# A nanobody against the ribosomal processing cysteine protease Prp

The surface this nanobody covered on the ribosomal processing cysteine protease Prp comprised a helical face, with charged and nonpolar side chains close together, plus neighboring loops and the edge of a strand. All structures and binding effects here were computed, and none was checked by experiment.

Target: MIHIMIAVDTDGNLRSLKAEGHSMSAAKGSNIICAAVSAQLRSVVRVLQNGIGLKSLVSADRDGLLELSVETEDGENRWLTGVTDVLLAGLIEIERENPRECSIKLVKIE

Starting nanobody: QVQLQESGGGLVQPGGSLRLSCAASGTDIDLNSMGWYRQAPGKERELVASIFLSIVILYAESVEGRFTISRDNVKNTLYLQMNSLKPEDTAMYYCRDRYSRSWGQGTQVTVSS

Modelled complex:
């Protein structure tokens, strides 16, 4: 089971993400869910690392742990709002269709 | 040009209900990230609820379970249903198109006995 914790600030924008776990099941379909989650997360990471008014740190290990943090350099960033929306929409749909394979926890910080 | 017009505010007793409306033009609320914000006297403006594609719906902890954000795509209108209102919900409430960062003029909500 994949566990994703997403922290958003008081304006609903992404501040951090922690994704951990792997489907160790040999059951068909679990590799597809891991692939869908990985594709979503890798795309978001690549976009955030473009450095458009953002400062991001990414850590990934070989045990299937991914950590991401992001801060805006100059206050509000509508670009981050759009990225946050796409990330959440994608992950929420994956969880909705696969609740035994993927779990999303949304935490509000500030 | 994005134009947002809020309505539905007023004076209500604690425990009461109000429904806020935000008529939008110059933007398609169905394809945007829309939000309700509020500002109490002496405080900063804060996000109350947001909605994107009816998939991503966020609420401030202080209103979760009491407030419901929704929209009518035919009327291009955003709503905030506010139930179980408390004195601390007293504020000017604003509609926002979060991508263009446009604001409405606001509608006052006052909760007092």
């Amino acid at each position: 089971m994949i566990h994703i914790m997403i922290a958003v600030d008081t304006d609903g924008n992404l501040r951090s993400l922690k994704a951990e776990g792997h489907s160790m099941s040999a059951a068909k379909g679990s590799n597809i869910i891991c692939a869908a989650v990985s594709a979503q997360l890798r795309s978001v990471v690549r976009v955030l690392q473009n450095g458009i008014g953002l400062k991001s740190l990414v850590s990934a290990d070989r045990d299937g742990l991914l950590e991401l943090s992001v801060e805006t350099e100059d206050g509000e960033n509508r670009w981050l709002t759009g990225v946050t929306d796409v990330l959440l929409a994608g992950l929420i749909e994956i969880e909705r269709e696969n609740p035994r394979e993927c779990s999303i926890k949304l935490v509000k910080i500030e | 040009q994005v134009q947002l017009q809020e309505s539905g505010g007023g004076l209500v007793q604690p425990g009461g209900s109000l429904r806020l409306s935000c008529a939008a033009s110059g933007t398609d609320i169905d394809l945007n990230s829309m939000g309700w914000y509020r500002q109490a006297p002496g405080k900063e403006r804060e996000l109350v609820a947001s909605i994107f594609l009816s998939i991503v719906i966020l609420y401030a902890e202080s209103v979760e379970g009491r407030f419901t954000i929704s929209r009518d795509n035919v009327k291009n209108t955003l709503y905030l249903q506010m139930n179980s209102l408390k004195p601390e919900d007293t504020a000017m409430y604003y509609c926002r198109d979060r991508y263009s960062r446009s604001w409405g003029q606001g509608t006052q909500v006052t909760v007092s006995s």

Numbering runs sequentially along each chain, not by an antibody scheme. Each step made one or more replacements in the template, meaning the best design up to that point.

## CDR1 and CDR2 beside the target's Asp85

With F52K, predicted binding dropped sharply. Phe52 in CDR2 had rested against the target's Asp85 and Ala89, whereas the lysine variant could not be placed reliably. Lysine might seem a natural partner for aspartate, but a charge was probably unwelcome so near the nonpolar Ala89.

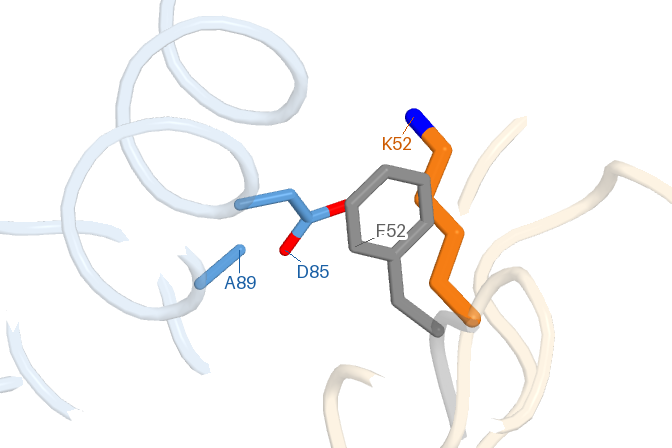
F52K beside Asp85 and Ala89, with the old side chain gray, the new one orange and target residues blue, as in all close-ups. Here and below, any dashes link polar atoms that lie close in one sampled model; the description keeps to bonds found in a majority of the models.

F52A was predicted to roughly match the template, which stayed unchanged. Alanine still touched the target's Asp85 but no longer reached Ala89. The binder's Leu53 picked up Asp85, while its Ile55 lost the target's Ile92. The aromatic ring thus looked dispensable.

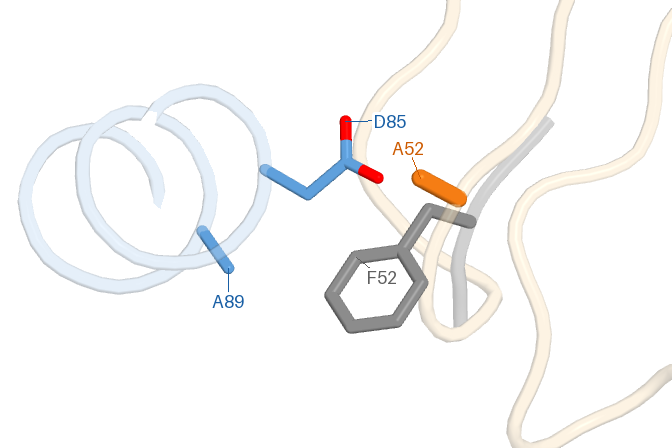
F52A beside the target's Asp85 and Ala89.

The computed verdict on S33H was a heavy loss. Ser33 in CDR1 had hydrogen-bonded to the target's Asp85, and histidine left the complex without a dependable model. Its ring may have been too large for a spot suited to a small hydroxyl.

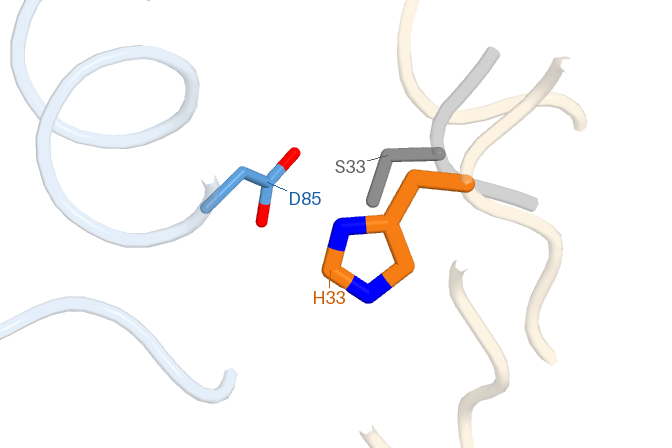
S33H beside the target's Asp85.

## The strand edge and the CDR3 tyrosine

For the Y59D variant, the interface was predicted to bind far worse. Tyr59 in CDR2 had made a backbone hydrogen bond to the target's Lys108, and with aspartate no convincing arrangement emerged. A backbone bond needs no particular side chain, so that contact does not explain the result.

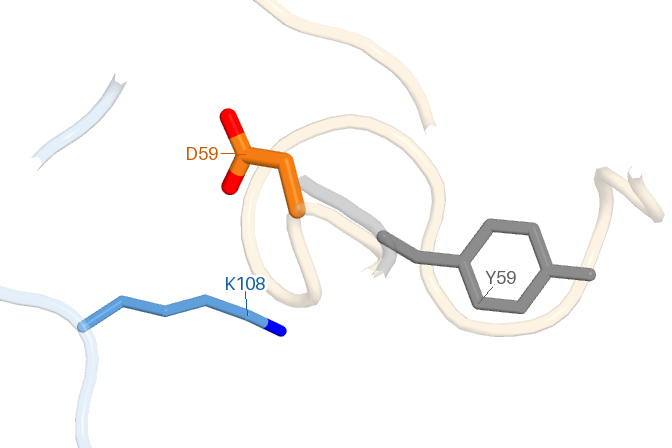
Y59D, overlaid on the earlier design's pose, near the target's Lys108.

With Y99N, the modelled interaction suffered badly. Tyr99 in CDR3 had lain against the target's Thr81 and Asp85, hydrogen-bonded to Asp85, and made a backbone bond to Arg78. The variant had no trustworthy pose. Asparagine can form hydrogen bonds, but probably lacked the reach and broad surface of tyrosine.

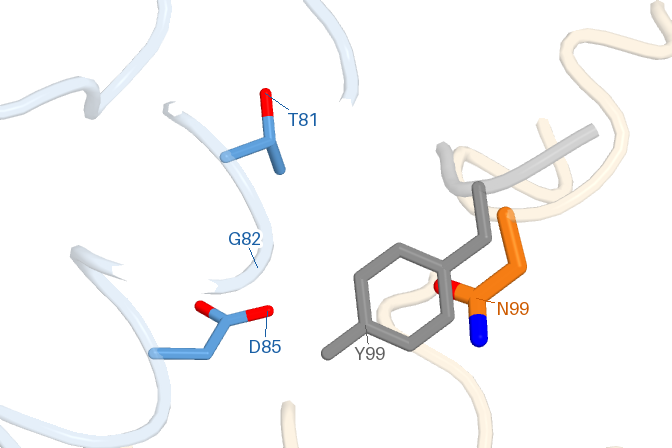
Y99N, overlaid on the earlier design's pose, by the target's Thr81, Gly82 and Asp85.

Given Y59V, predicted binding rose, and this variant became the template. The backbone bond to the target's Lys108 disappeared, and valine made no lasting contact of its own. Instead, the binder's Glu46 formed a salt bridge with Lys108, its Leu47 bonded backbone to backbone with the target's Thr10, and its Ile57 settled on Leu88. The binder's Ile55 and Val56 gave up some helix contacts. The benefit seemed indirect, with a smaller nonpolar residue letting the nanobody sit differently.

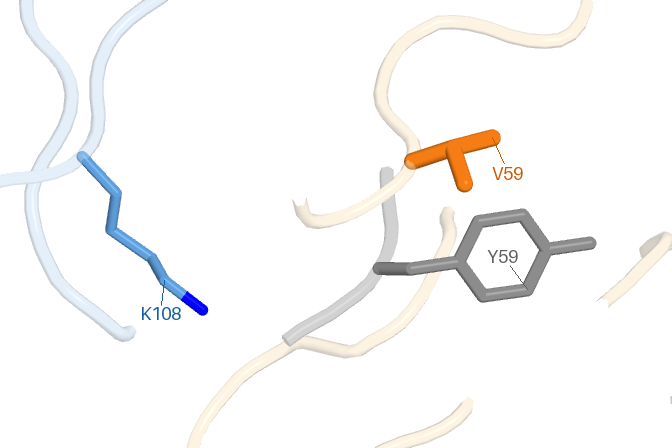
Y59V near the target's Lys108.

## Along the helical face

I57N left the template as much the better predicted binder. Ile57 in CDR2 had covered the target's Leu88 and Ala89, and the asparagine variant found no reliable fit. An amide on that nonpolar patch would likely shed water without gaining hydrogen-bond partners.

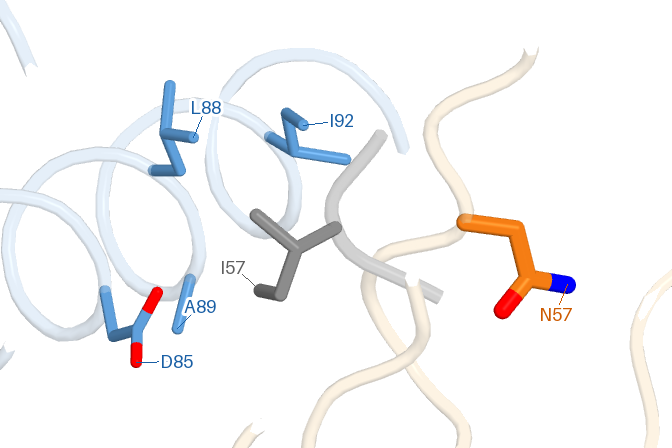
I57N by the target's Asp85, Leu88, Ala89 and Ile92.

For F52E, I57F and Y99V together, the computed verdict was a large loss. The original residues had spanned the target's helical face from Thr81 to Ala89, and their replacements gave no credible complex. Glutamate might repel the target's Asp85, and valine could not supply the tyrosine's hydrogen bond, but the blame could not be divided.

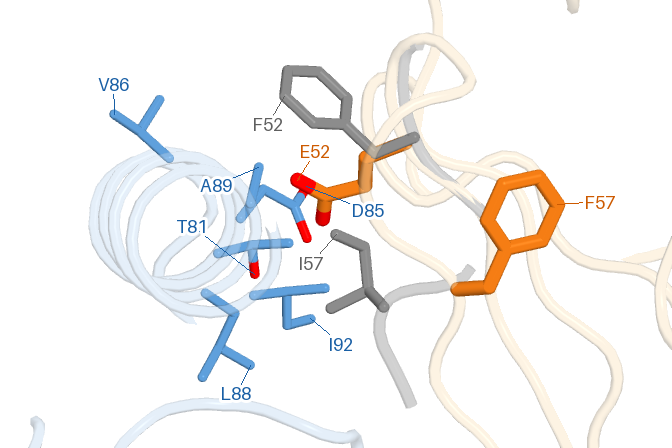
I57F and F52E, overlaid on the earlier design's pose, along the target's Thr81, Asp85, Val86, Leu88, Ala89 and Ile92.

Y99N, now made in the Val59 template, again gave an interface predicted to bind far worse. Here Tyr99 had covered the target's Thr81, Gly82 and Asp85 and hydrogen-bonded to Asp85. The asparagine variant's placement was again uncertain, suggesting that the change at position 59 had not eased the need for tyrosine.

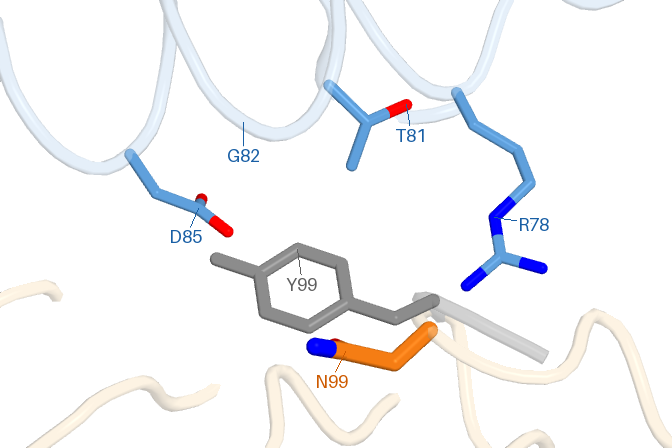
Y99N by the target's Arg78, Thr81, Gly82 and Asp85.

## The charged rim and the nonpolar patch

With R101G, the modelled interaction benefited, and glycine was carried forward. Arg101 in CDR3 had packed against and salt-bridged the target's Glu76, but also sat near the positive Arg78. Glycine only grazed Arg78. Relief of that repulsion may have outweighed the lost bridge, although the binder's Arg96 now approached Arg78, so charge was an incomplete explanation.

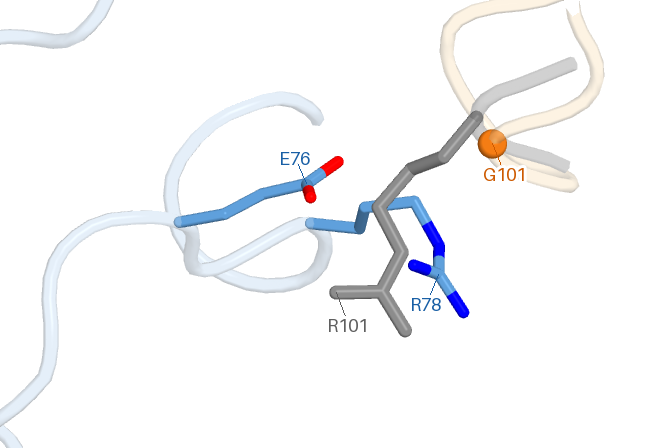
R101G near the target's Glu76 and Arg78.

Given N32S, F52A and I57L together, predicted binding rose, and all three entered the template. Position 32 in CDR1 had no persistent contact before or after. Phe52 had covered the target's Asp85, Val86 and Ala89, whereas alanine just brushed Asp85. Leu57 kept isoleucine's contacts with Leu88 and Ala89 and added Asp85.

Elsewhere, the binder's Leu58 gained the target's Val8, and its Arg96 was no longer close to Arg78. Its Ile55 lost Glu93 and its Tyr99 lost Thr81. This step alone could not show which replacement helped.

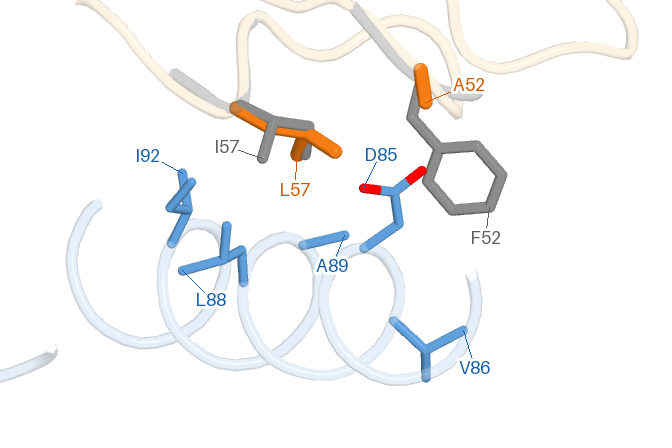
I57L and F52A along the target's Asp85, Val86, Leu88, Ala89 and Ile92.

Y99L left the template as the better predicted binder. Leucine kept the backbone bond to the target's Arg78 but lost both the packing and the hydrogen bond at Asp85. The binder's Tyr37 and Arg96 also lost polar links to the target's Asp11. New bonds from the binder's Arg98 and Ser100 to Gly12 and Arg78, respectively, apparently did not compensate.

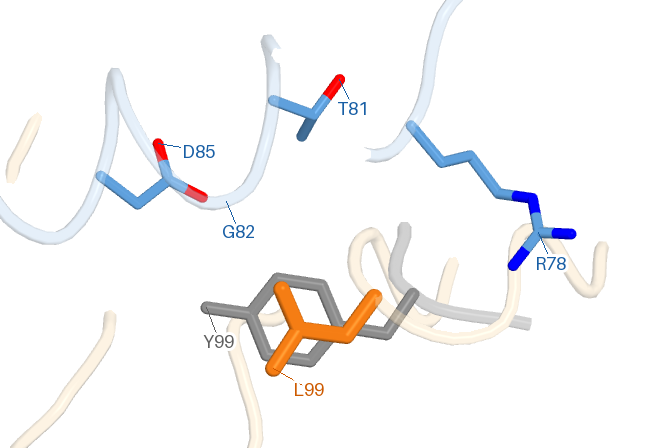
Y99L by the target's Arg78, Thr81, Gly82 and Asp85.

The computed verdict on the reversion L57I was a loss. Leucine had lain across the target's Asp85, Leu88 and Ala89, while isoleucine held no steady contact. The binder's Ala52 and Leu53 gained packing on Asp85, but the Glu46 bridge to Lys108, the Leu47 bond to Thr10 and the Leu58 contact with Leu88 all went. Leucine therefore mattered in this template, perhaps because it branches farther from the backbone than isoleucine does.

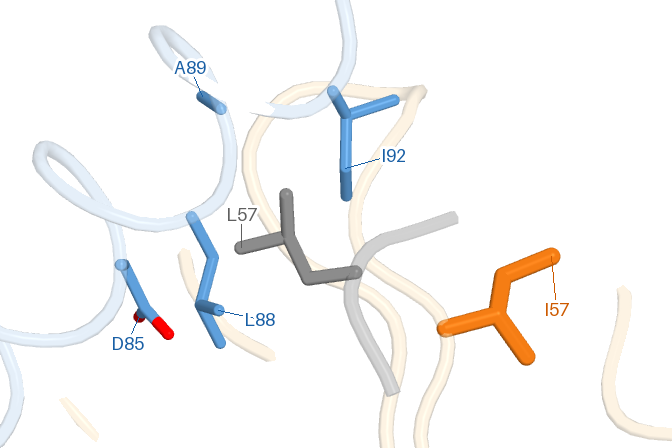
L57I by the target's Asp85, Leu88, Ala89 and Ile92.

## Around Asp11 and Asp85

For the R98Y variant, the interface was predicted to bind far worse. Arg98 in CDR3 had tied two parts of the target together, hydrogen-bonding to the Asp11 backbone while lying on Thr81 and salt-bridging Asp85. Tyrosine yielded no reliable complex, plausibly because it lacked the charge and multiple hydrogen-bond donors.

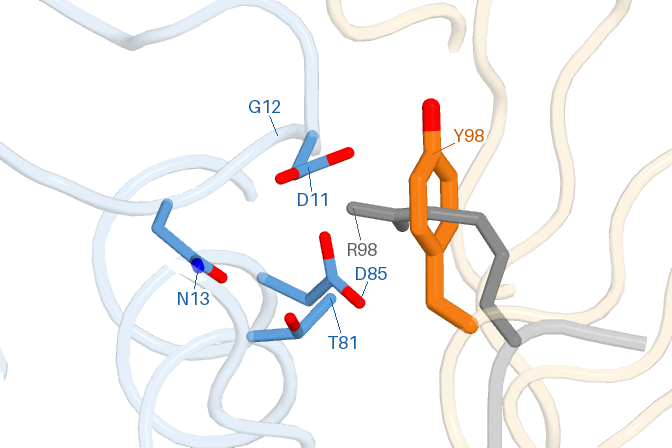
R98Y among the target's Asp11, Gly12, Asn13, Thr81 and Asp85.

With S33L, L57F and G101Q combined, the modelled interaction suffered severely. Ser33 had bonded to the target's Asp85, Leu57 had packed on the helix, and Gly101 had skimmed Glu76 and Arg78. The variant could not be positioned with confidence. Losing the serine hydroxyl and adding bulk were both possible causes.

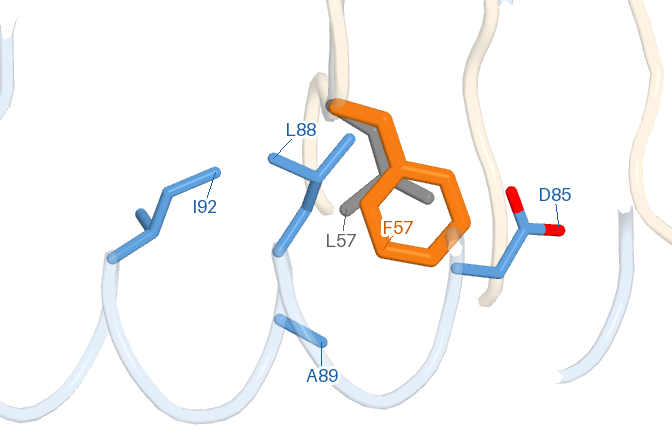
L57F, overlaid on the earlier design's pose, by the target's Asp85, Leu88, Ala89 and Ile92.

Given R98H, predicted binding fell steeply, with no dependable pose. Histidine is shorter than arginine and mostly neutral, so it probably could not both reach the target's Asp11 backbone and pair with Asp85.

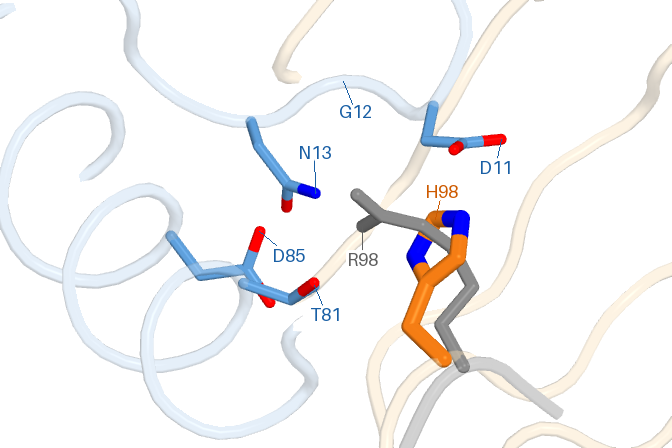
R98H among the target's Asp11, Gly12, Asn13, Thr81 and Asp85.

S33R, L57W and G101P together left the template far ahead in predicted binding. No convincing interface replaced the serine's bond to the target's Asp85 or the leucine's helix packing. Arginine and tryptophan may have crowded the site, and proline may have distorted CDR3, but none was tested alone.

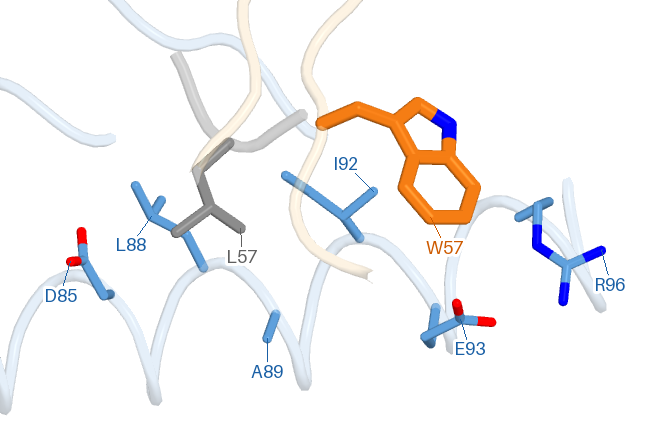
L57W by the target's Asp85, Leu88, Ala89, Ile92, Glu93 and Arg96.

The computed verdict on Y99H was a loss. Histidine kept the backbone bond to the target's Arg78 but neither packed on nor bonded to Asp85, and the binder's Ile55 regained Glu93. A smaller aromatic ring apparently could not stand in for tyrosine's long phenol.

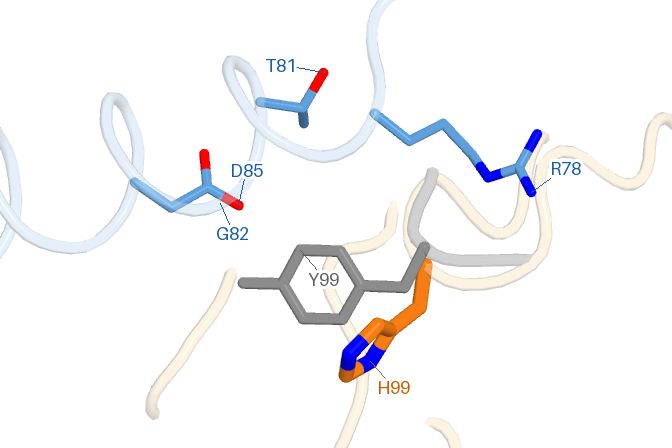
Y99H by the target's Arg78, Thr81, Gly82 and Asp85.

## What the target wants from a binder

The best design carried N32S, F52A, I57L, Y59V and R101G. It had a confidently modelled interface and was predicted to bind far better than the starting nanobody.

Final nanobody: QVQLQESGGGLVQPGGSLRLSCAASGTDIDLSSMGWYRQAPGKERELVASIALSIVLLVAESVEGRFTISRDNVKNTLYLQMNSLKPEDTAMYYCRDRYSGSWGQGTQVTVSS

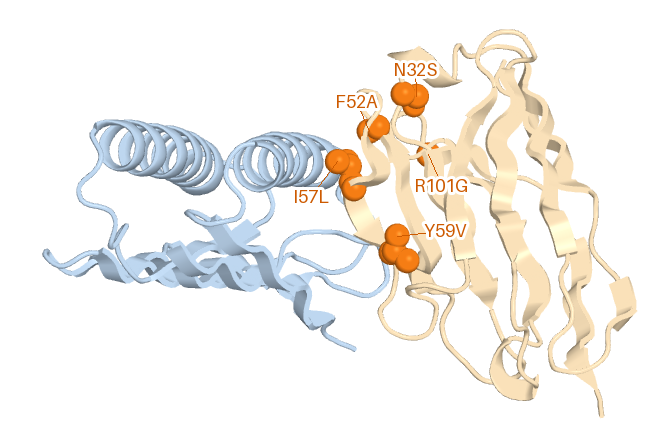
The final complex, with the target pale blue, the binder pale orange and side chains that differ from the start as orange spheres.

The predictions favored surrounding the target's Asp85 with a small hydroxyl at binder position 33, arginine at 98 and tyrosine at 99. They also favored aliphatic cover for the nonpolar surface, with Leu57 on the target's Leu88 and Ala89. In the final model, the binder's Ile55 and Leu58 extended that cover to Ile92, Val8 and Leu106. Its Tyr37, Glu44, Leu47 and Arg96 held the target's Thr10–Asp11 loop, and its Glu46 paired with Lys108, though none of these supporting positions was varied.

At binder positions 52, 59 and 101, the predictions favored small, uncharged residues or at least tolerated them. They argued against charge at 52, aspartate at 59, a polar residue at 57, bulk at 33 and arginine at 101 beside the target's Arg78. Large rings at 57 were also suspect, though they were tried only in combinations.